The binder, a nanobody, covered a patch on the Bacillus protein MutT made up of one face of a glutamate-rich helix, the loops around it and the N-terminus. All structures and changes in affinity described here were computed, and none was measured.

Target sequence: MGYIEDMRQLVGNRPLILVGAHVIIINEKNELLLQLRSEKNIWCIPGGALECGESLEETAKREIYEETGLITEDLQFFHMFSGTDFFSIYPNGDQVYGVMAVYVCHHFHGSLQVDKQESKDLRFYSFDTLPETLAPQHKLILPLINGLTINKGCPAD

Starting nanobody: QVQLQESGGGLVQAGGSLKLSCTASGLVFKYTVMGWFRQIARKKREFVASIRPTSGITNYLDSVKGRFIISRDDAKNTLYLQMNSLKPEDTAVYYCAAARRKLRNIEGGEYDYWGQGTQVTVSS

Folding the sequences together gives this model.
Amino acid sequence: MGYIEDMRQLVGNRPLILVGAHVIIINEKNELLLQLRSEKNIWCIPGGALECGESLEETAKREIYEETGLITEDLQFFHMFSGTDFFSIYPNGDQVYGVMAVYVCHHFHGSLQVDKQESKDLRFYSFDTLPETLAPQHKLILPLINGLTINKGCPAD
Amino acid sequence: QVQLQESGGGLVQAGGSLKLSCTASGLVFKYTVMGWFRQIARKKREFVASIRPTSGITNYLDSVKGRFIISRDDAKNTLYLQMNSLKPEDTAVYYCAAARRKLRNIEGGEYDYWGQGTQVTVSS
């Protein structure tokens, strides 16, 4: 049981401010990794909540390993998102104002491991063909990252 | 393939000490929640202690607080349990456990991987 669940036992459904880390993992084809959540058929950028005692980078690496099996290297901080666009009400009534740290990762290894309890699928998508059922908060992030793809060996013209 | 191997069990008199070790392979130890469980004869397996990666935050069964110390050495992929002031009721098979996936309850039995166990026997 993590920090969030411990706090819910103390405060019920009241709004909590929760900090999370998500990682935009980009392969050599300039595709990003998305996770299809079991509960809602919604594609998400993988990541999760900060635990007590962790830095955000540590959270990012741990959550990616837990959710995808990948071992990430050289995380690059991209942006921090917050505010009313990152407010959520869960089906059980829990209210969250999210503070979302987003990292970019181009270097990773290991094999994808789908945890069937949490996810239906893990898949790399081109930025040109993103799924329509992408999580709304994650849709806000992706247009801002188009300049993060690697231009391999191409000199400026 | 993940493997967990406990060692350090044995026979000890009440009031004595033992140190258990668990070596892990086939997982990224430094990202992994580790725990110790025990099974007392004719009872369900129970949580003893856990330690989170990175932060090193620990949790203990109330009856062992102050007597048992869980620790980890990420460089050696090794988990430890220092057991002090042992009592006959601590007699059990002790199991090392590891969670690669998120745990819903750190004190529950939802850990992904388990060792074969090591016997600790505390005589009166």
């Amino acid at each position: 049981m993590g920090y969030i669940e411990d706090m819910r036992q103390l405060v019920g459904n009241r709004p909590l401010i929760l900090v999370g880390a998500h990682v935009i993992i980009i392969n050599e084809k300039n595709e990003l990794l998305l996770q299809l959540r079991s509960e809602k058929n919604i594609w998400c950028i993988p990541g999760g909540a900060l635990e007590c005692g962790e830095s955000l980078e540590e959270t990012a690496k741990r959550e990616i390993y837990e959710e995808t099996g990948l071992i990430t290297e050289d995380l690059q901080f991209f942006h921090m998102f917050s505010g009313t666009d990152f407010f959520s009400i869960y089906p059980n009534g829990d209210q969250v104002y999210g503070v979302m740290a987003v990292y970019v990762c181009h270097h990773f290894h290991g094999s994808l491991q789908v945890d069937k309890q949490e996810s239906k699928d893990l898949r790399f998508y081109s930025f040109d063909t993103l799924p329509e059922t992408l999580a709304p908060q994650h849709k806000l992030i992706l247009p801002l990252i188009n300049g993060l793809t690697i231009n391999k060996g191409c000199p400026a013209d | 393939q993940v493997q967990l191997q406990e060692s350090g069990g044995g026979l000890v008199q009440a009031g004595g000490s033992l140190k258990l070790s668990c070596t892990a392979s086939g997982l990224v130890f430094k990202y992994t929640v580790m725990g110790w469980f025990r099974q007392i004869a004719r009872k369900k397996r129970e949580f003893v202690a856990s330690i989170r990666p990175t932060s090193g935050i620990t949790n203990y069964l109330d009856s062992v607080k102050g007597r048992f110390i869980i620790s980890r050495d990420d460089a050696k992929n090794t988990l430890y349990l220092q057991m002090n002031s042992l009592k006959p009721e601590d007699t059990a098979v002790y199991y090392c456990a590891a969670a690669r996936r998120k745990l819903r309850n750190i004190e529950g039995g939802e850990y992904d991987y388990w060792g074969q166990g090591t016997q600790v026997t505390v005589s009166s």

Residues are numbered sequentially along each chain, not by an antibody scheme. At the start, the nanobody's CDR1 lay against target Lys61, Tyr65 and Ile71, and its CDR2 against Met1, Cys52, Gly53 and Glu58. CDR3 reached target Tyr65, Gln113 and several acidic residues. Each trial applied its swaps to the parent, meaning the best design up to that point. Swaps always refer to nanobody residues.

## Trial 1

Thr54Ser + Arg100Leu + Ile106Leu caused a large decrease in predicted affinity. In the parent, CDR2 Thr54 had rested on target Glu58, while CDR3 Ile106 only grazed target Met1. Arg100, also in CDR3, had packed on target Tyr65 and hydrogen-bonded to Gln113 and the backbone of Tyr65 and Glu66. The variant could not be placed reliably on the target. Leucine's side chain cannot donate hydrogen bonds, which made Arg100Leu a plausible cause, though it was not tested alone.

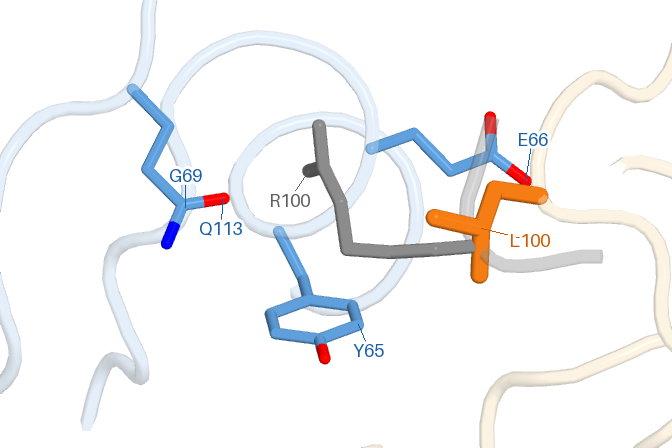
Arg100Leu beside target Tyr65, Glu66, Gly69 and Gln113, with the old side chain in gray, the new one in orange and target residues in blue. Dashes in these pictures mark polar contacts in a single prediction; the text follows the consensus of the predictions, so the two can differ.

## Trial 2

With Val28Leu + Arg52Ile + Ile57Leu, predicted affinity decreased sharply. CDR1 Val28 had packed on target Tyr65 and Ile71, with its backbone hydrogen-bonded to Tyr65. In CDR2, Arg52 had bonded to the backbone of target Met1, and Ile57 had leaned on target Cys52. No credible binding pose emerged. The swaps removed a polar side chain and reshaped two hydrophobic ones, and any of these changes could have spoiled the fit.

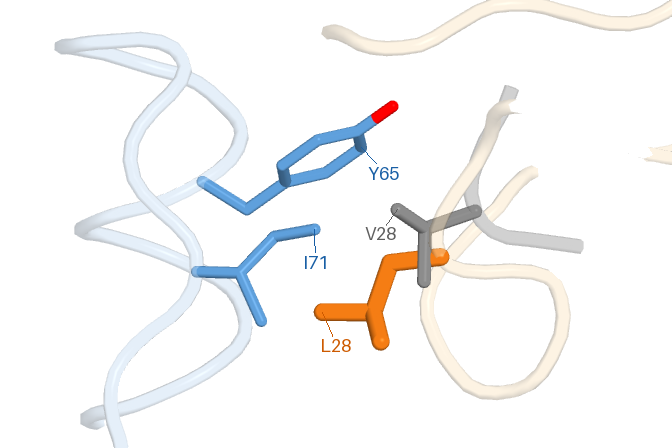
Val28Leu with target Tyr65 and Ile71.

## Trial 3

Thr32Ser + Val33Pro + Thr54Asn increased predicted affinity, and the variant became the parent. Neither new CDR1 residue held a steady contact, although Thr32 had brushed target Tyr65. Where Thr54 had only packed on target Glu58, Asn54 also packed on target Glu54 and hydrogen-bonded to it. Asparagine's amide reaches farther than threonine's hydroxyl and is a good donor for a carboxylate, so it may have driven the gain, though the CDR1 swaps could also have helped.

Elsewhere, nanobody Arg101 gained packing on target Glu66, and nanobody Lys102 on target Glu51. Lys102 also came near the like charge of target Arg62, and Val28 lost its backbone bond to target Tyr65.

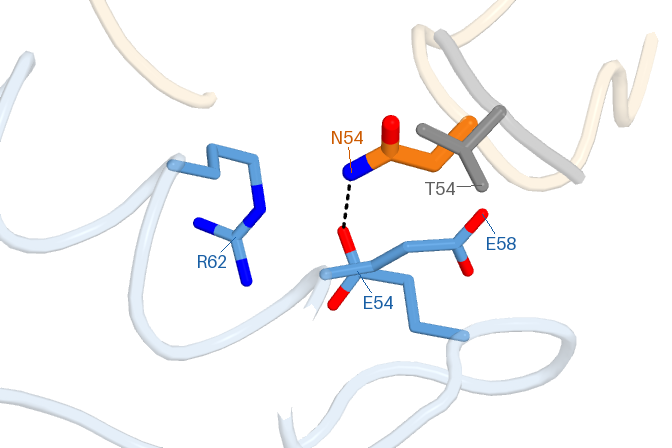
Thr54Asn with target Glu54, Glu58 and Arg62.

## Trial 4

Predicted affinity decreased with Tyr31Leu + Ser55Gln. CDR1 Tyr31 had spread across target Lys61, Arg62 and Tyr65, but the shorter leucine no longer reached Lys61. CDR2 Ser55 had sat against target Gly53, whereas glutamine only skimmed target Cys52, perhaps because it was too long to lie so close to the loop.

Nanobody Lys102 also lost its packing and salt bridge with target Glu51, and Arg100 its bond to the backbone of target Glu66. New contacts from nanobody Pro53 to target Arg62 and from Arg104 to target Gln117 apparently did not compensate.

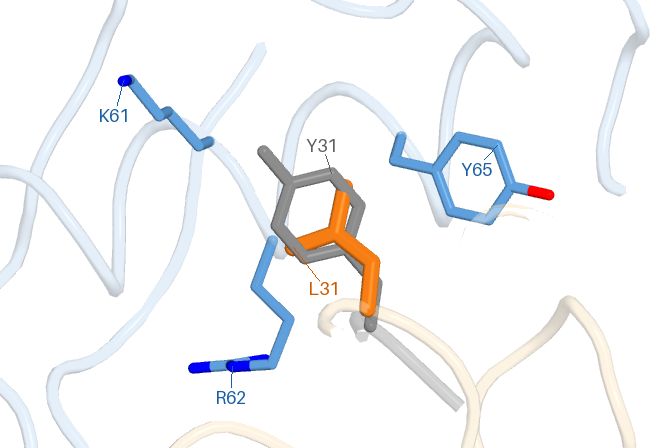
Tyr31Leu with target Lys61, Arg62 and Tyr65.

## Trial 5

Tyr31Leu + Ser55Trp produced a steep decrease in predicted affinity. The model found no dependable pose, so nothing could be seen replacing the contacts of Tyr31 on the target helix or of Ser55 on target Gly53. This variant differed from the previous one only at position 55, so tryptophan accounted for the extra loss relative to glutamine. Its bulky ring probably had no room against the target loop.

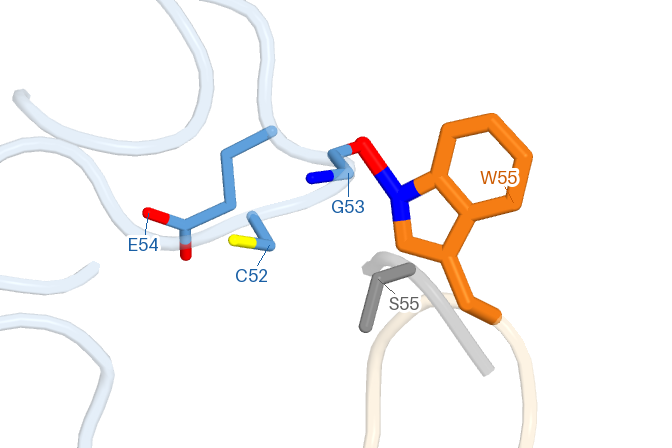
Ser55Trp with target Cys52, Gly53 and Glu54.

## Trial 6

After Val28Pro + Asn54Ser + Arg100Ser, predicted affinity decreased greatly. Val28 had packed on target Tyr65 and Ile71, Asn54 had engaged target Glu54 and Glu58, and Arg100 had bonded to the backbone of target Tyr65 and Glu66. The variant's position on the target was left uncertain. Proline constrains the backbone, and serine is shorter than either residue it replaced, so all three CDRs may have lost their grip together.

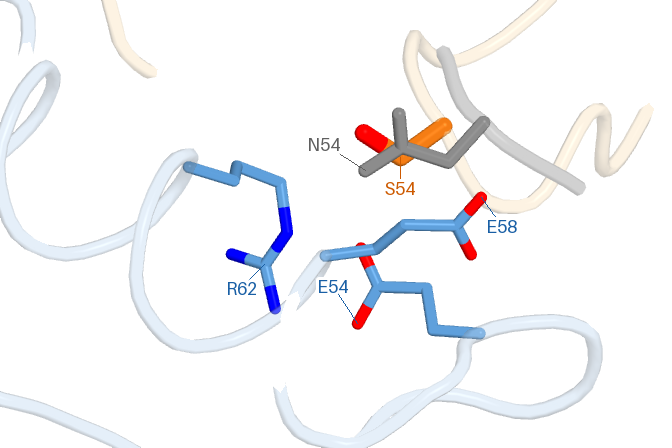
Asn54Ser with target Glu54, Glu58 and Arg62.

## Trial 7

Phe29Leu + Arg101Gly increased predicted affinity and was carried forward. CDR1 position 29 had no steady target contact before or after. CDR3 Arg101 had packed on target Glu66 and Glu118 and formed salt bridges with Glu67, Asp115 and Glu118, whereas glycine merely grazed Glu66.

Exposed salt bridges can be worth little because water competes for the charges, and glycine may have let the loops settle differently. Nanobody Val28 regained its backbone bond to target Tyr65, Pro53 packed on target Arg62, and Asn54 added a bond to the backbone of target Glu58. Against that, nanobody Arg100 and Lys102 lost hydrogen bonds to target Glu66, and Lys102 its packing on Glu51. Neither swap could be credited alone.

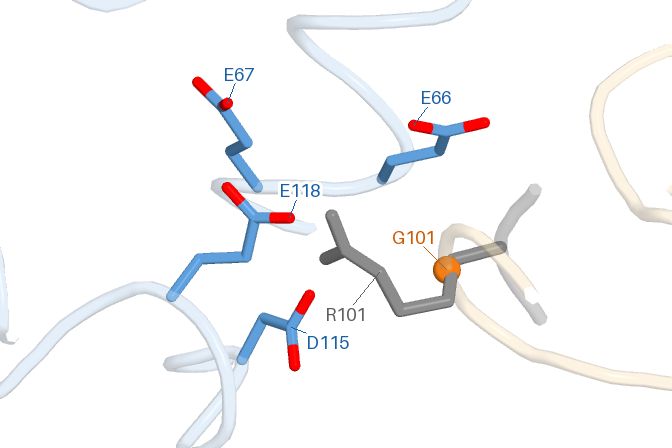
Arg101Gly with target Glu66, Glu67, Asp115 and Glu118.

## Trial 8

An increase in predicted affinity followed Met34Ser + Ile106Pro, making this variant the parent. CDR1 position 34 had no steady contact with either side chain, and Pro106 brushed target Met1 just as isoleucine had. Nanobody Arg52 even lost its bond to the Met1 backbone. The contacts did not explain the gain, although proline may have stiffened CDR3 in a useful shape.

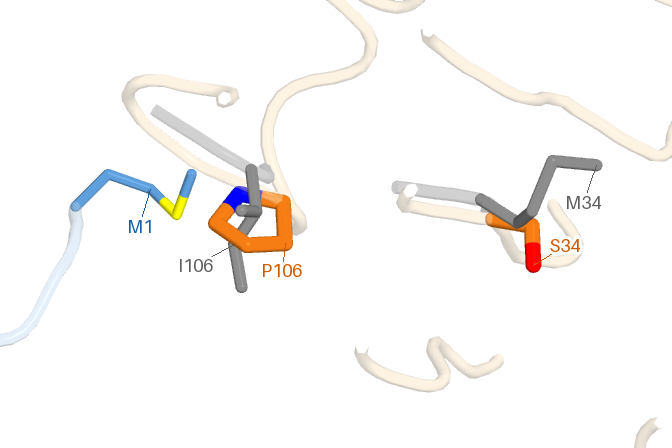
Ile106Pro and Met34Ser with target Met1.

## Trial 9

Asn54Gly + Leu103Ile decreased predicted affinity by a wide margin. Asn54 had packed on target Glu54 and Glu58, hydrogen-bonding to the former and to the backbone of the latter. Glycine, with no side chain, kept none of this. CDR3 Leu103 had only a glancing contact with target Met1, which isoleucine lost. The missing asparagine was the likelier cause, since far more of the interface went with it.

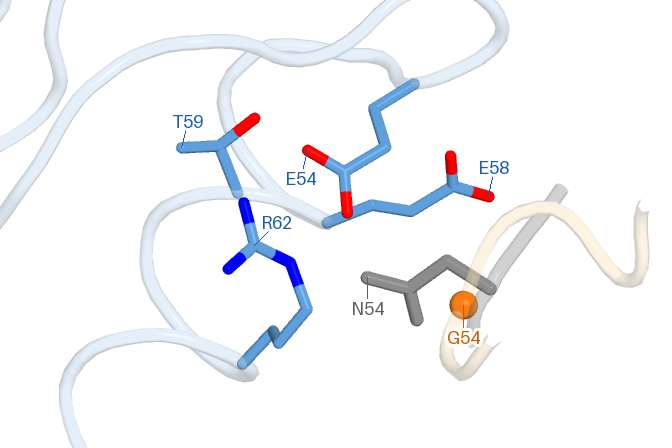
Asn54Gly with target Glu54, Glu58, Thr59 and Arg62.

## Trial 10

For Arg100Pro + Pro106Ile, predicted affinity decreased. Arg100 had packed on target Tyr65 and hydrogen-bonded to it and to Gln113. Proline, short and lacking a donor, only grazed target Glu66, and Ile106 made no steady contact with target Met1. Nanobody Lys102 gained packing on target Glu66 and a salt bridge with Glu118, while Leu103 packed on target Glu51. These apparently fell short of replacing the arginine, though undoing Pro106 may also have contributed.

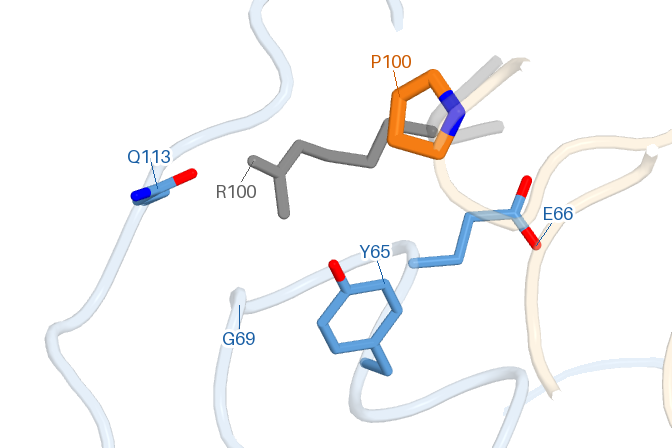
Arg100Pro with target Tyr65, Glu66, Gly69 and Gln113.

## Trial 11

Tyr31Met + Pro106Ala left predicted affinity essentially unchanged, and the parent was retained. Methionine packed on target Lys61, Arg62 and Tyr65 just as tyrosine had, and alanine kept the faint touch on target Met1. Since leucine had fallen short of Lys61, position 31 seemed to need reach and nonpolar surface more than an aromatic ring. Proline did not appear essential at 106.

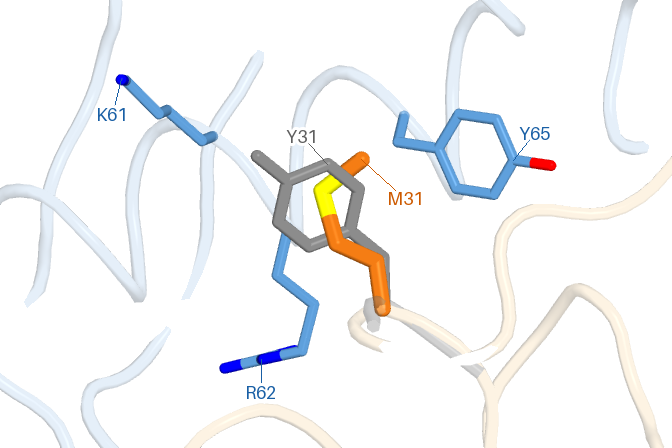
Tyr31Met with target Lys61, Arg62 and Tyr65.

## Trial 12

A large decrease in predicted affinity came with Val28Tyr + Ser55Tyr + Lys102Asp. Val28 had fitted against target Tyr65 and Ile71, and Ser55 against target Gly53. CDR3 Lys102 had formed a salt bridge with target Glu63, despite lying near Arg62. No trustworthy complex was obtained. The tyrosines may have crowded sites suited to smaller residues, and aspartate would be expected to repel Glu63.

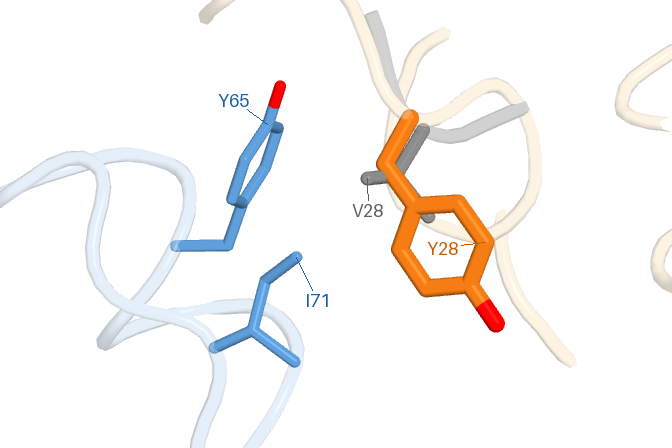
Val28Tyr with target Tyr65 and Ile71.

## Trial 13

Val28Asp + Asn54Ser sharply decreased predicted affinity. Asp28 kept the backbone bond and packing with target Tyr65 but lost Ile71, a hydrophobic neighbor poorly matched to a carboxylate. Ser54 still packed on target Glu54, but lost the asparagine's hydrogen bonds and its contact with Glu58. Serine can donate a hydrogen bond, so its shortcoming here was probably reach. Either swap could have dominated the loss.

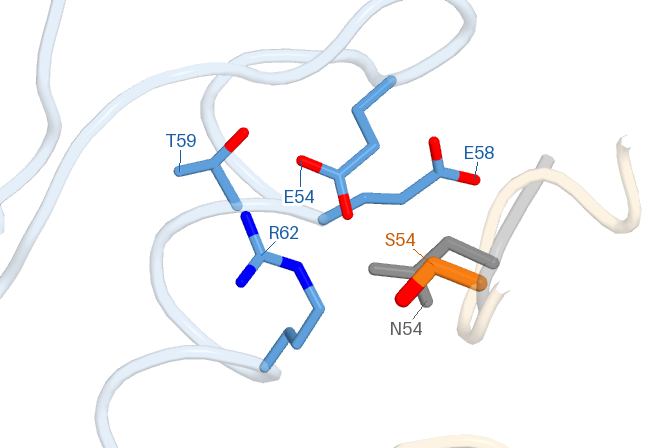
Asn54Ser with target Glu54, Glu58, Thr59 and Arg62.

## Trial 14

Predicted affinity decreased heavily with Tyr31Arg + Arg52Lys + Arg104Asn. In the parent, Tyr31 had covered target Lys61, Arg62 and Tyr65, and Arg52 had just brushed target Cys52. CDR3 Arg104 had made a backbone-to-backbone hydrogen bond with target Met1. The variant had no well-defined pose. Arginine at 31 had the length but would have put a positive charge beside Lys61 and Arg62, a possible cause that was not isolated.

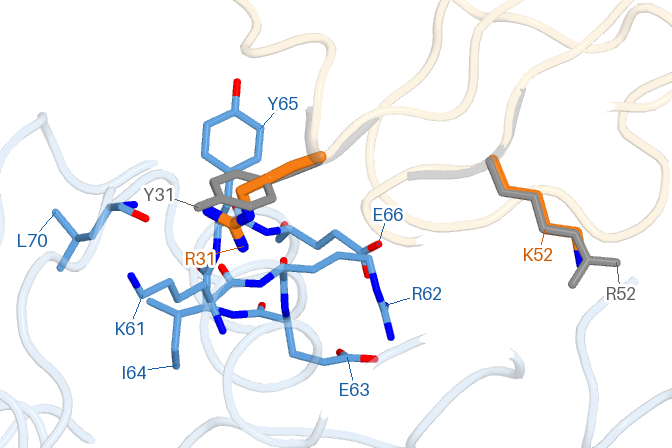
Tyr31Arg and Arg52Lys, laid onto the earlier design's pose, with target Lys61, Arg62, Glu63, Tyr65 and Glu66 among the residues drawn.

## Trial 15

Asn54Ile + Leu103Ile + Pro106Ile decreased predicted affinity. Ile54 packed on target Glu54, Glu58 and Arg62 but made none of the asparagine's hydrogen bonds. Ile103 grazed target Met1 as leucine had, and Ile106 packed on Met1 more fully than proline. The loss was milder than in the Gly54 variant, which also carried Ile103. This suggested that filling the space at 54 had some value, though the two variants also differed at 106.

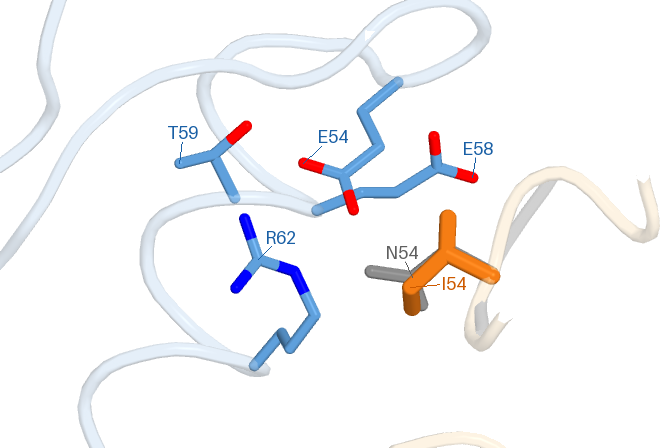
Asn54Ile with target Glu54, Glu58, Thr59 and Arg62.

## The final design

The best design came from trial 8 and carried Phe29Leu + Thr32Ser + Val33Pro + Met34Ser + Thr54Asn + Arg101Gly + Ile106Pro. Its predicted affinity showed a large increase over the start, and its interface was modelled with moderate confidence.

Final nanobody: QVQLQESGGGLVQAGGSLKLSCTASGLVLKYSPSGWFRQIARKKREFVASIRPNSGITNYLDSVKGRFIISRDDAKNTLYLQMNSLKPEDTAVYYCAAARGKLRNPEGGEYDYWGQGTQVTVSS

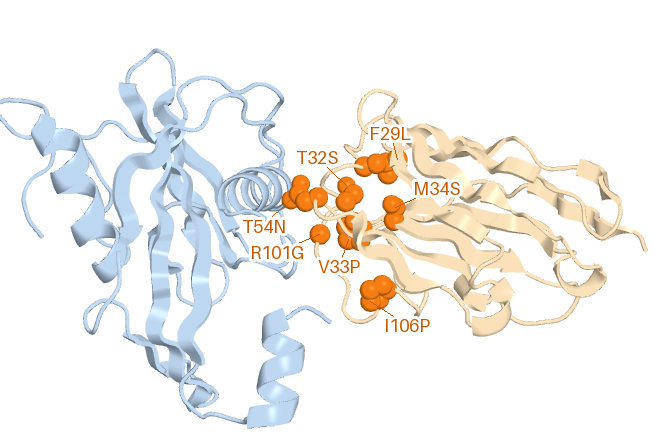
The whole final complex, with the target in pale blue, the binder in pale orange and side chains that differ from the start as orange spheres.

## What this target wants

Because swaps were always combined, these preferences are inferences. The predictions favored a nanobody that surrounded target Tyr65, using compact, hydrophobic Val28 beside Ile71, tyrosine or methionine at 31 across Lys61 and Arg62, and Arg100 to pack on Tyr65 and hydrogen-bond to it and Gln113. In CDR2 they favored Asn54, bonding to target Glu54 and the Glu58 backbone, and a small residue at 55 against target Gly53. Nanobody Pro53 on target Arg62, Lys102 paired with target Glu63, and the Arg104 backbone on target Met1 completed the interface.

The predictions weighed against bulk at nanobody positions 28 and 55, negative charge at 28 and 102, positive charge at 31, and short or nonpolar replacements at 54 and 100. Acidic as the surface was, they favored close packing and well-placed hydrogen bonds along the helix over simply adding salt bridges.